Student: One arginine dominates this site. It sits on a strand of the target, an OmpH family bacterial outer membrane protein, and the starting binder meets it with both greasy and acidic side chains. Here are the two chains.
Target: MRKALVGLAVLGLLLTQNSCTRLKEVWEQPAKEIEKLQKENQKLEKEVTDLRNRLAQSEAEGVVNKVLVSLYDLRHALEKYALENNGTYPTATNINDLQTRLRKYLPENFEVEAVYLERIRSQSKGYIMIASVKGREIVVSNLL
Starting binder: PSKEEIKLAAQILKQAMKDLMEEMDNGEVTPAEAKETFDMIIVYFLILLGLVDKEGADELNAAFDELEAKFDAYEAENS

Computed backbone of the complex, before any changes:
């Protein structure tokens, strides 16, 4: 048996024992995944609208709230990209690459300062974005 | 998962990346087999990037970048 596959099988068992349920969903049929992405997209749009409304009513906006909104805009754009690209996410290793690939799905005034983005990676099967702001860590991923 | 389990998983994944690169270098896999394995590695890579500390992430990113470069070259050579 190929050594790479043995390692991945062990990884799968290890991660399954730790309740990584999203791993199972990634391996399902594309048609079912597309329907799931559409439903998730609608939910995310509602969540973003609610967050934007709360910020508009706030007496003061903090840096943490602005980063949260930006990450949810990125997540929404990533899911729209995948919806239009047969369930495939864009390849990006930094925020500049990601914004370029997601430009048409992002608001015209979209901004996020790179200093707050501790870790960002997108590949065909998903994405991970970690922000560190005012001692808080915010994790956004389709796989966690 | 505990810190120890995450570190172990990261080591297993890095070894799987090395193993796939070796299999491609030695002609032990077809392009289709290599792609299937590479796609599986992407999923575990992204999951572990969300779980490891900064040092682990730097190591995983470096290992994956090397694998990705070799896989892209392998695919181009065999297309």
């Amino acid at each position: 048996m190929r050594k790479a596959l043995v390692g991945l099988a062990v990884l799968g068992l290890l991660l399954t024992q730790n309740s990584c349920t999203r791993l199972k969903e990634v391996w399902e049929q594309p048609a079912k995944e597309i329907e799931k992405l559409q439903k998730e997209n609608q939910k995310l749009e509602k969540e973003v609208t609610d967050l934007r409304n709360r910020l508009a009513q706030s007496e003061a906006e903090g840096v943490v709230n602005k980063v949260l909104v930006s990450l949810y805009d990125l997540r929404h754009a990533l899911e729209k990209y995948a919806l239009e690209n047969n369930g495939t996410y864009p390849t990006a290793t930094n925020i500049n690459d990601l914004q370029t690939r997601l430009r048409k799905y992002l608001p015209e005034n979209f901004e996020v300062e790179a200093v707050y983005l501790e870790r960002i990676r997108s590949q065909s099967k998903g994405y991970i974005m970690i922000a560190s702001v005012k001692g808080r860590e915010i994790v956004v991923s389709n796989l966690l | 998962p505990s810190k120890e389990e995450i570190k172990l998983a990261a080591q297993i994944l890095k070894q799987a990346m090395k193993d796939l690169m070796e299999e491609m270098d030695n002609g032990e896999v077809t392009p289709a087999e290599a792609k299937e394995t590479f796609d599986m590695i992407i999923v575990y890579f992204l999951i572990l990037l969300g779980l490891v500390d900064k040092e682990g992430a730097d190591e995983l990113n470096a290992a994956f970048d090397e694998l990705e470069a070799k896989f892209d070259a392998y695919e181009a050579e065999n297309s």
Which residue is it, and how far can I trust what follows?

Tutor: It is the target's Arg121. Its neighbors on the strands include Arg119, Gln123 and Ile128, with Lys125 and Leu143 in loops. The binder, a minibinder of three helices, covers them mainly with helices 2 and 3, while helix 1 touches the target's first residues. Every structure here is a computed model, and whether a mutant binds better, worse or equally well is a computed judgment too; nothing was measured at the bench. "The reference" means the best design so far, at first the starting binder.

Student: Take L46M on helix 2 together with F64L on helix 3. What happens?

Tutor: The mutant is predicted to weaken binding severely, so the reference stays. In the reference, the binder's Leu46 packs against Arg121, Gln123, Gly126 and Leu143, and Phe64 lies on Arg121 and Gln123. The model finds no trustworthy pose for the mutant, so its new contacts can't be read. Both replacements are still greasy, so a loss of shape fit is a plausible cause, but the pair can't tell us which change matters.

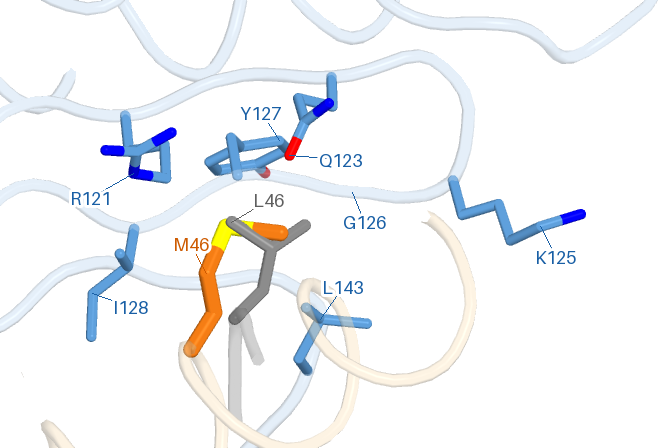
L46M with the old side chain in gray, the new one in orange and target residues, including Arg121, Gln123 and Leu143, in blue. The close-ups each come from a single predicted structure, whose polar contacts are dashed; the description keeps to bonds found in a majority of the models.

Student: And I41A, also on helix 2?

Tutor: This one is expected neither to help nor to hurt, and the reference is kept. Ile41 packs on the target's Leu8, and the smaller alanine hardly reaches it. Elsewhere, the binder's Ala16 gains packing on Ala4, and its Glu33 forms a salt bridge with Arg2. Those gains may offset the lost greasy contact.

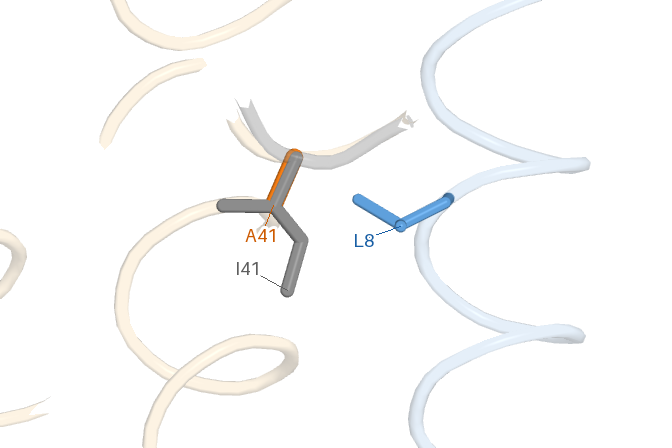
I41A beside the target's Leu8.

Student: Next is I42E, one position along the same helix.

Tutor: The modelled interface improves, and I42E is carried forward. Ile42 packs on Gln123 and Lys125. Glu42 keeps that packing, and its side chain adds hydrogen bonds to the backbone of Ser124 and Lys125. An acid near a lysine is also a sensible match of charge, which probably contributes.

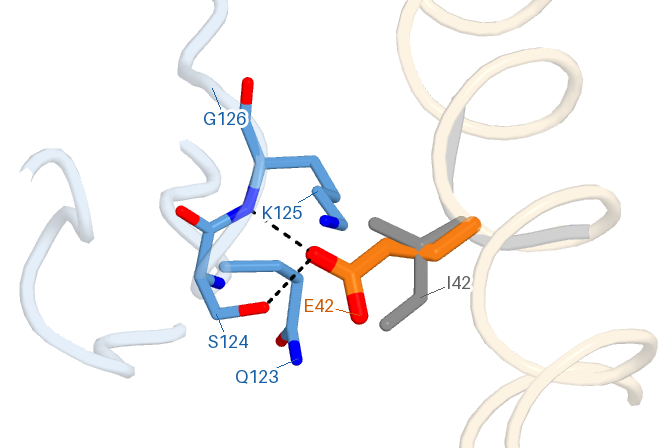
I42E near the target's Gln123, Ser124 and Lys125.

Student: With Glu42 in the reference, what does D65T do on helix 3?

Tutor: It is predicted to destabilize the complex, so Asp65 stays. That aspartate holds a salt bridge with the target's Arg121. Threonine has no charge to offer in return, which likely explains the loss, though the mutant's own pose is too uncertain to inspect.

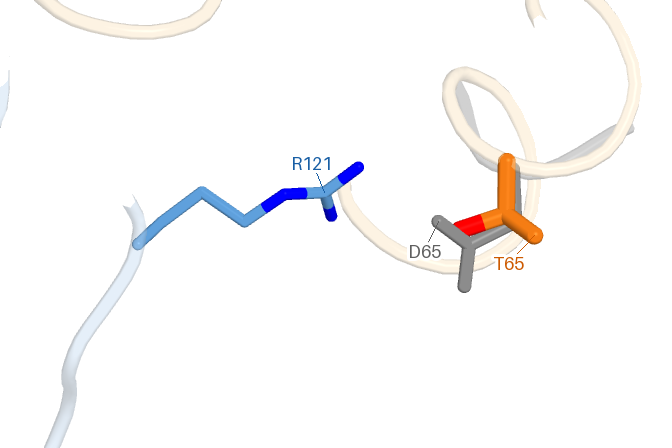
D65T facing the target's Arg121.

Student: Now four changes at once: D19N on helix 1, G27N in a loop, V43I on helix 2 and E68M on helix 3.

Tutor: Together they are predicted to strengthen binding, and all four enter the reference. The contacts don't explain why. Asn19 loses the packing that Asp19 had on Lys3 and Ala4, and Met68 gives up Glu68's salt bridge with Arg121 for a glancing touch on Arg121 and Gln123. Ile43 packs on Lys125 just as Val43 did, and position 27 has no lasting contact either way. Some helix 1 contacts, from Ala16 and Glu23, disappear as well. No single change can be credited.

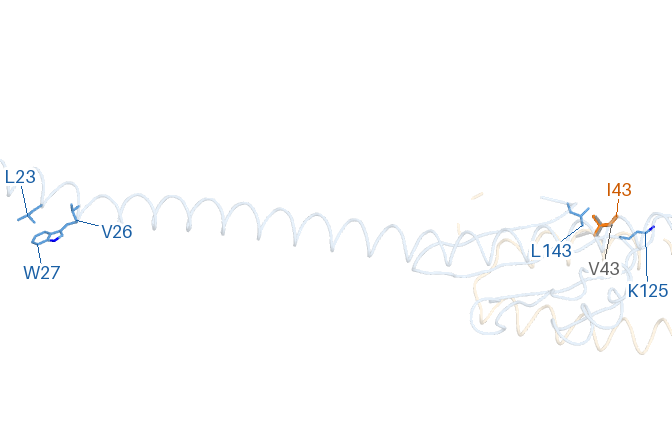
V43I, with the target's Lys125 and Leu143 among the residues drawn.

Student: Another group, all on helix 2: D39S, I43L, F45W and L49W.

Tutor: The complex is predicted to be strongly destabilized, and none of the four is kept. In the reference, Asp39 forms a salt bridge with Lys125, Ile43 packs on Lys125, and Phe45 packs on Arg121. Leu49 packs on Arg119, Arg121 and Ile128, while its backbone hydrogen-bonds to Arg119. The mutant has no dependable pose. Two bulky tryptophans may not fit, yet the lost acid could matter as much; the group can't separate them.

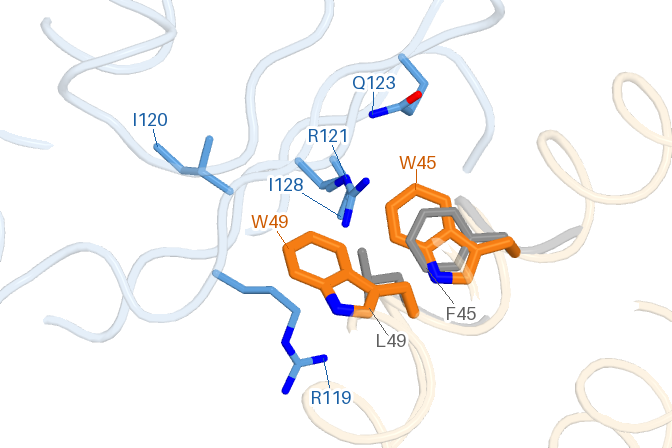
L49W and F45W laid onto the earlier design's pose, near the target's Arg119, Arg121 and Ile128.

Student: What about I12N on helix 1?

Tutor: The modelled interface improves, and Asn12 joins the reference. Yet neither Ile12 nor Asn12 holds a lasting contact with the target in these models. The binder's pose shifts, and the contacts leave the gain unexplained. A polar side chain may simply suit a position that faces no target surface.

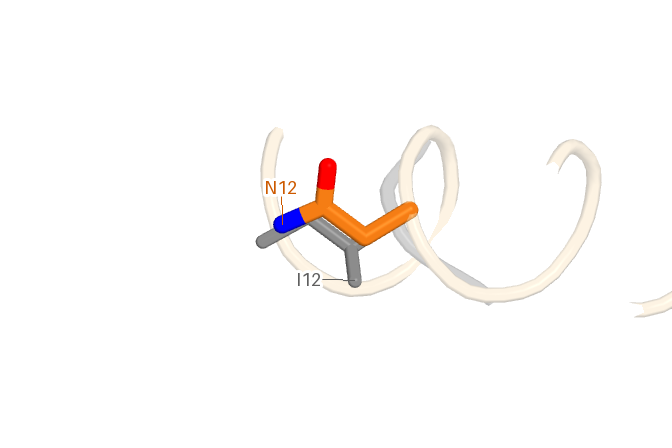
I12N on helix 1, with no target residue close enough to draw.

Student: Back to helix 3 with D65N.

Tutor: This mutant is expected to hurt badly, and the reference is unchanged. Asparagine is nearly the size of aspartate but carries no charge, so it can't keep the salt bridge with Arg121. That points to charge, rather than size, as the likely need here. The mutant's pose itself is unreliable.

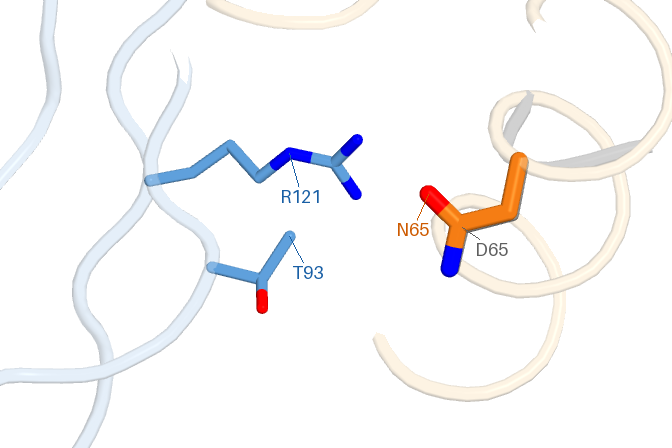
D65N laid onto the earlier design's pose, near the target's Thr93 and Arg121.

Student: F64A, on the same helix?

Tutor: It is predicted to weaken binding, so Phe64 remains. The phenylalanine packs on Gln123, whereas the alanine only grazes Arg121. The binder's Met68 picks up packing on Gln123, but apparently not enough to replace the broad aromatic surface.

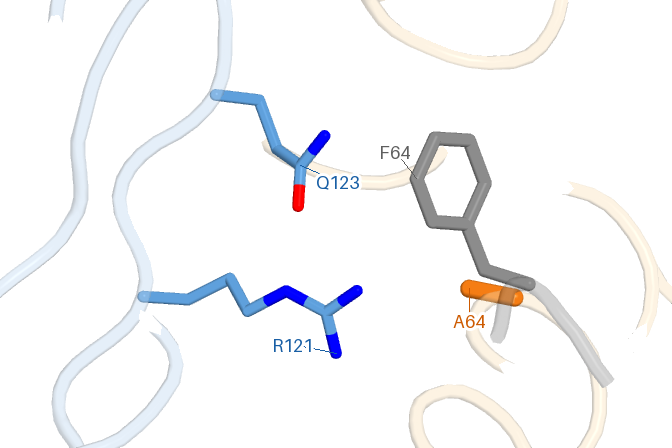
F64A near the target's Arg121 and Gln123.

Student: F45Q swaps another phenylalanine, this time on helix 2.

Tutor: Predicted binding holds level, and the reference is kept. Phe45 packs on Arg121; Gln45 instead hydrogen-bonds to Gln123. Around it, Glu42 also gains a hydrogen bond to Gln123, and Leu46 trades packing on Arg121 for Lys125. Leu49 loses its packing on Arg119, and Asn61 packs on Arg121 rather than hydrogen-bonding to it. The new polar contacts seem to balance the lost ones.

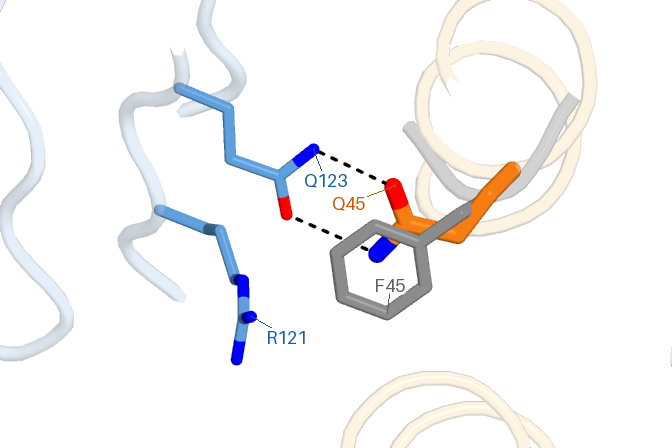
F45Q near the target's Arg121 and Gln123.

Student: The target has two arginines near position 49. What does L49D do?

Tutor: The mutant is predicted to destabilize the complex by a wide margin, so Leu49 stays. Asp49 does form a salt bridge with Arg119, and it keeps the backbone hydrogen bond there. But the leucine's packing on Arg121 and Ile128 is gone, and so is the hydrogen bond from Val52's backbone to Arg119. The new charge pair evidently doesn't repay the lost greasy contact in the model.

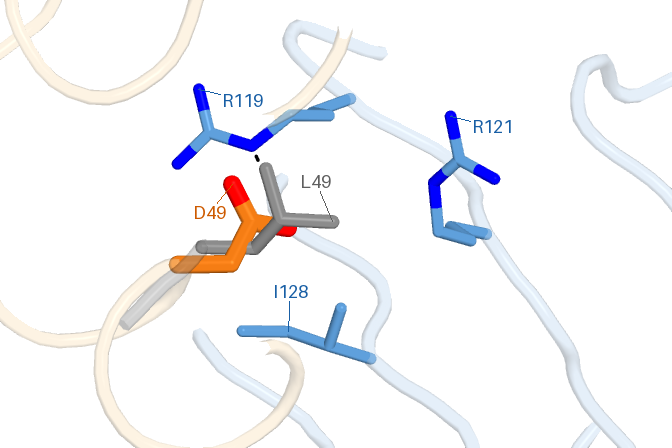
L49D near the target's Arg119, Arg121 and Ile128.

Student: And L46H?

Tutor: Binding is predicted to weaken greatly, and the reference stands. Leu46 packs across Arg121, Gln123, Gly126 and Leu143. Histidine is more polar and differently shaped, so it probably fills that greasy role poorly. No reliable pose emerges to show what it touches instead.

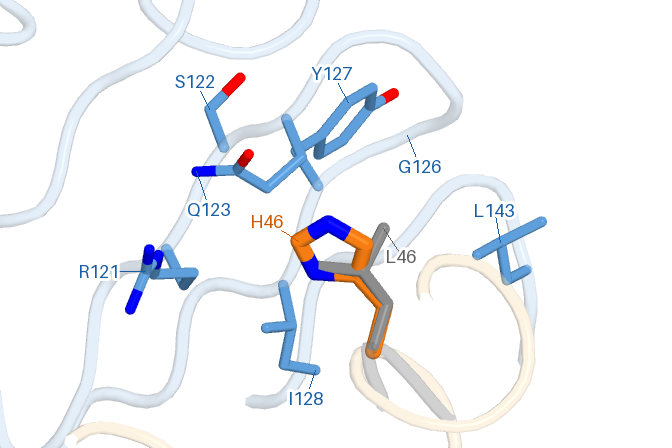
L46H laid onto the earlier design's pose, with the target's Arg121, Gln123, Gly126 and Leu143 among the residues drawn.

Student: At 49 again, L49Q is polar but uncharged.

Tutor: It too is expected to hurt a great deal, and it isn't carried forward. Glutamine reaches about as far as leucine but is polar, a poor match for packing on Ile128 and along the two arginines. With L49D, this suggests that polarity itself is the problem, with or without a charge. Again, the mutant's pose can't be trusted.

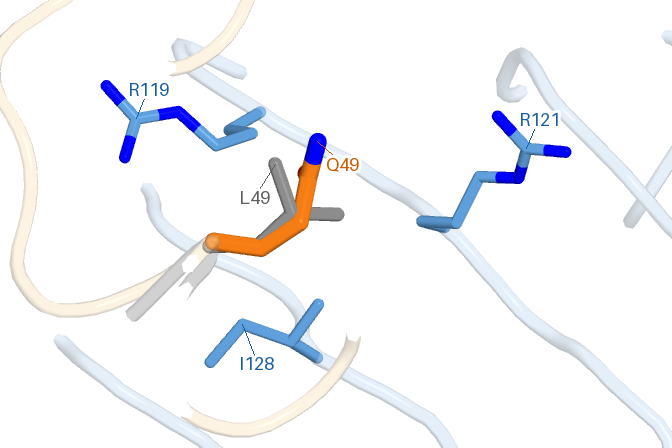
L49Q laid onto the earlier design's pose, near the target's Arg119, Arg121 and Ile128.

Student: E42L puts a greasy residue back at 42.

Tutor: The modelled interface neither improves nor deteriorates, so Glu42 is kept. Leu42 still packs on Gln123 and Lys125 but loses the side-chain hydrogen bonds to the backbone of Ser124 and Lys125. The pose shifts, and Asp39's salt bridge with Lys125 goes too. Leucine's greasy surface may make up for this, so the acid at 42 looks useful but not essential.

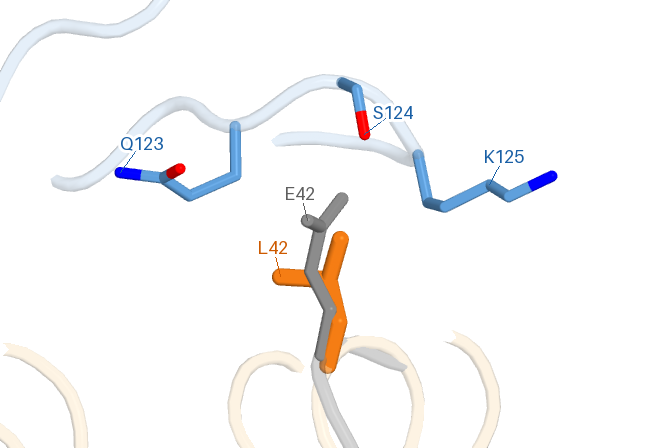
E42L near the target's Gln123, Ser124 and Lys125.

Student: A57I enlarges a small residue on helix 3.

Tutor: That change is predicted to weaken binding drastically, and Ala57 stays. Alanine packs on the target's Arg119. Isoleucine is much bulkier, and there may be no room for it, though the model gives no firm pose to confirm a clash.

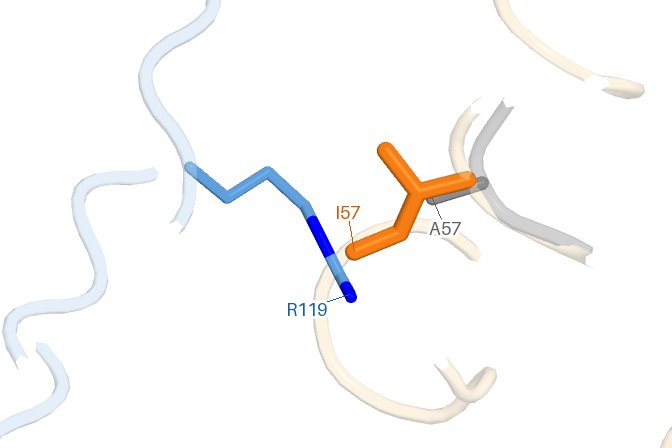
A57I laid onto the earlier design's pose, near the target's Arg119.

Student: Q15E and A16D add two acids to helix 1.

Tutor: The pair is predicted to stabilize the complex, and both changes enter the reference. Neither position has a lasting target contact before or after, so the contacts don't account for the gain, and the two can't be told apart.

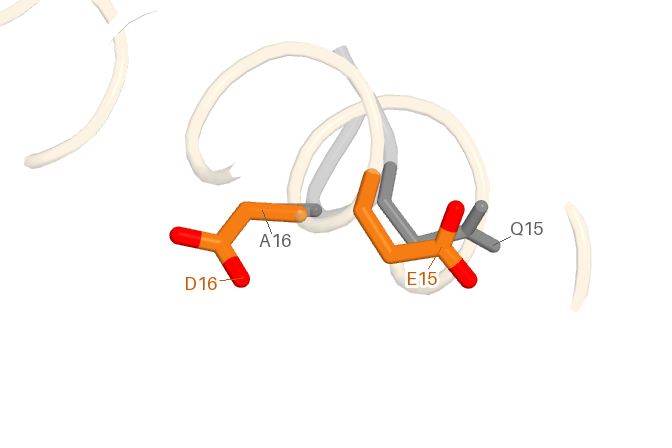
Q15E and A16D on helix 1, with no target residue close enough to draw.

Student: Finally, E42T with I43Y on helix 2?

Tutor: Together they are expected to hurt, so the reference holds. Thr42 still packs on Gln123 and Lys125 but lacks Glu42's hydrogen bonds to the backbone of Ser124 and Lys125. Tyr43 leaves Lys125 for Leu143. Leu46 gains packing on Lys125, and Met68 on Thr91, without rescuing the mutant. Losing the acid's bonds may contribute, but the pair hides each share.

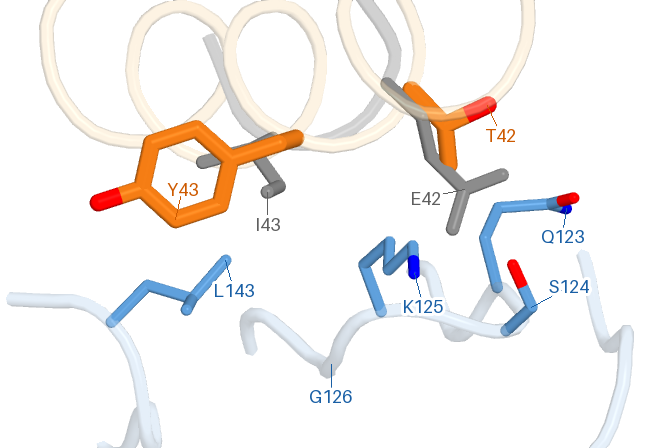
E42T and I43Y near the target's Gln123, Ser124, Lys125 and Leu143.

Student: Which design comes out best, and what does this target want from a binder?

Tutor: The last reference, carrying I12N, Q15E, A16D, D19N, G27N, I42E, V43I and E68M, is predicted to bind far better than the start.
Best design: PSKEEIKLAAQNLKEDMKNLMEEMDNNEVTPAEAKETFDMIEIYFLILLGLVDKEGADELNAAFDELMAKFDAYEAENS

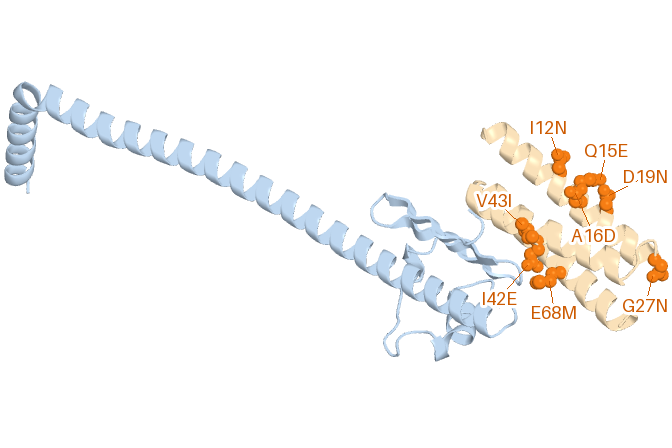
The whole final complex, target in pale blue and binder in pale orange, with the side chains that differ from the start as orange spheres.

The predictions favor an acid at 65 for Arg121, since both neutral replacements lose. They favor leucine at 49, where aspartate and glutamine each fail alone; tryptophan failed only within a group. Leucine also suits 46: histidine fails alone, methionine only in a pair. Position 64 wants a broad aromatic, as alanine loses, and 57 wants something small beside Arg119.

Other positions are looser. Glutamine matches phenylalanine at 45. At 42, glutamate beats isoleucine but only ties with leucine. Isoleucine at 43 and aspartate at 39, near Lys125, remain provisional, because their replacements were tried only alongside other changes. Polar residues on helix 1 accompany predicted gains that the contacts don't explain.

What to avoid, then, is polarity at 46 or 49, bulk at 57, and loss of charge at 65. A new salt bridge is no safe trade for greasy packing, as L49D shows in the model.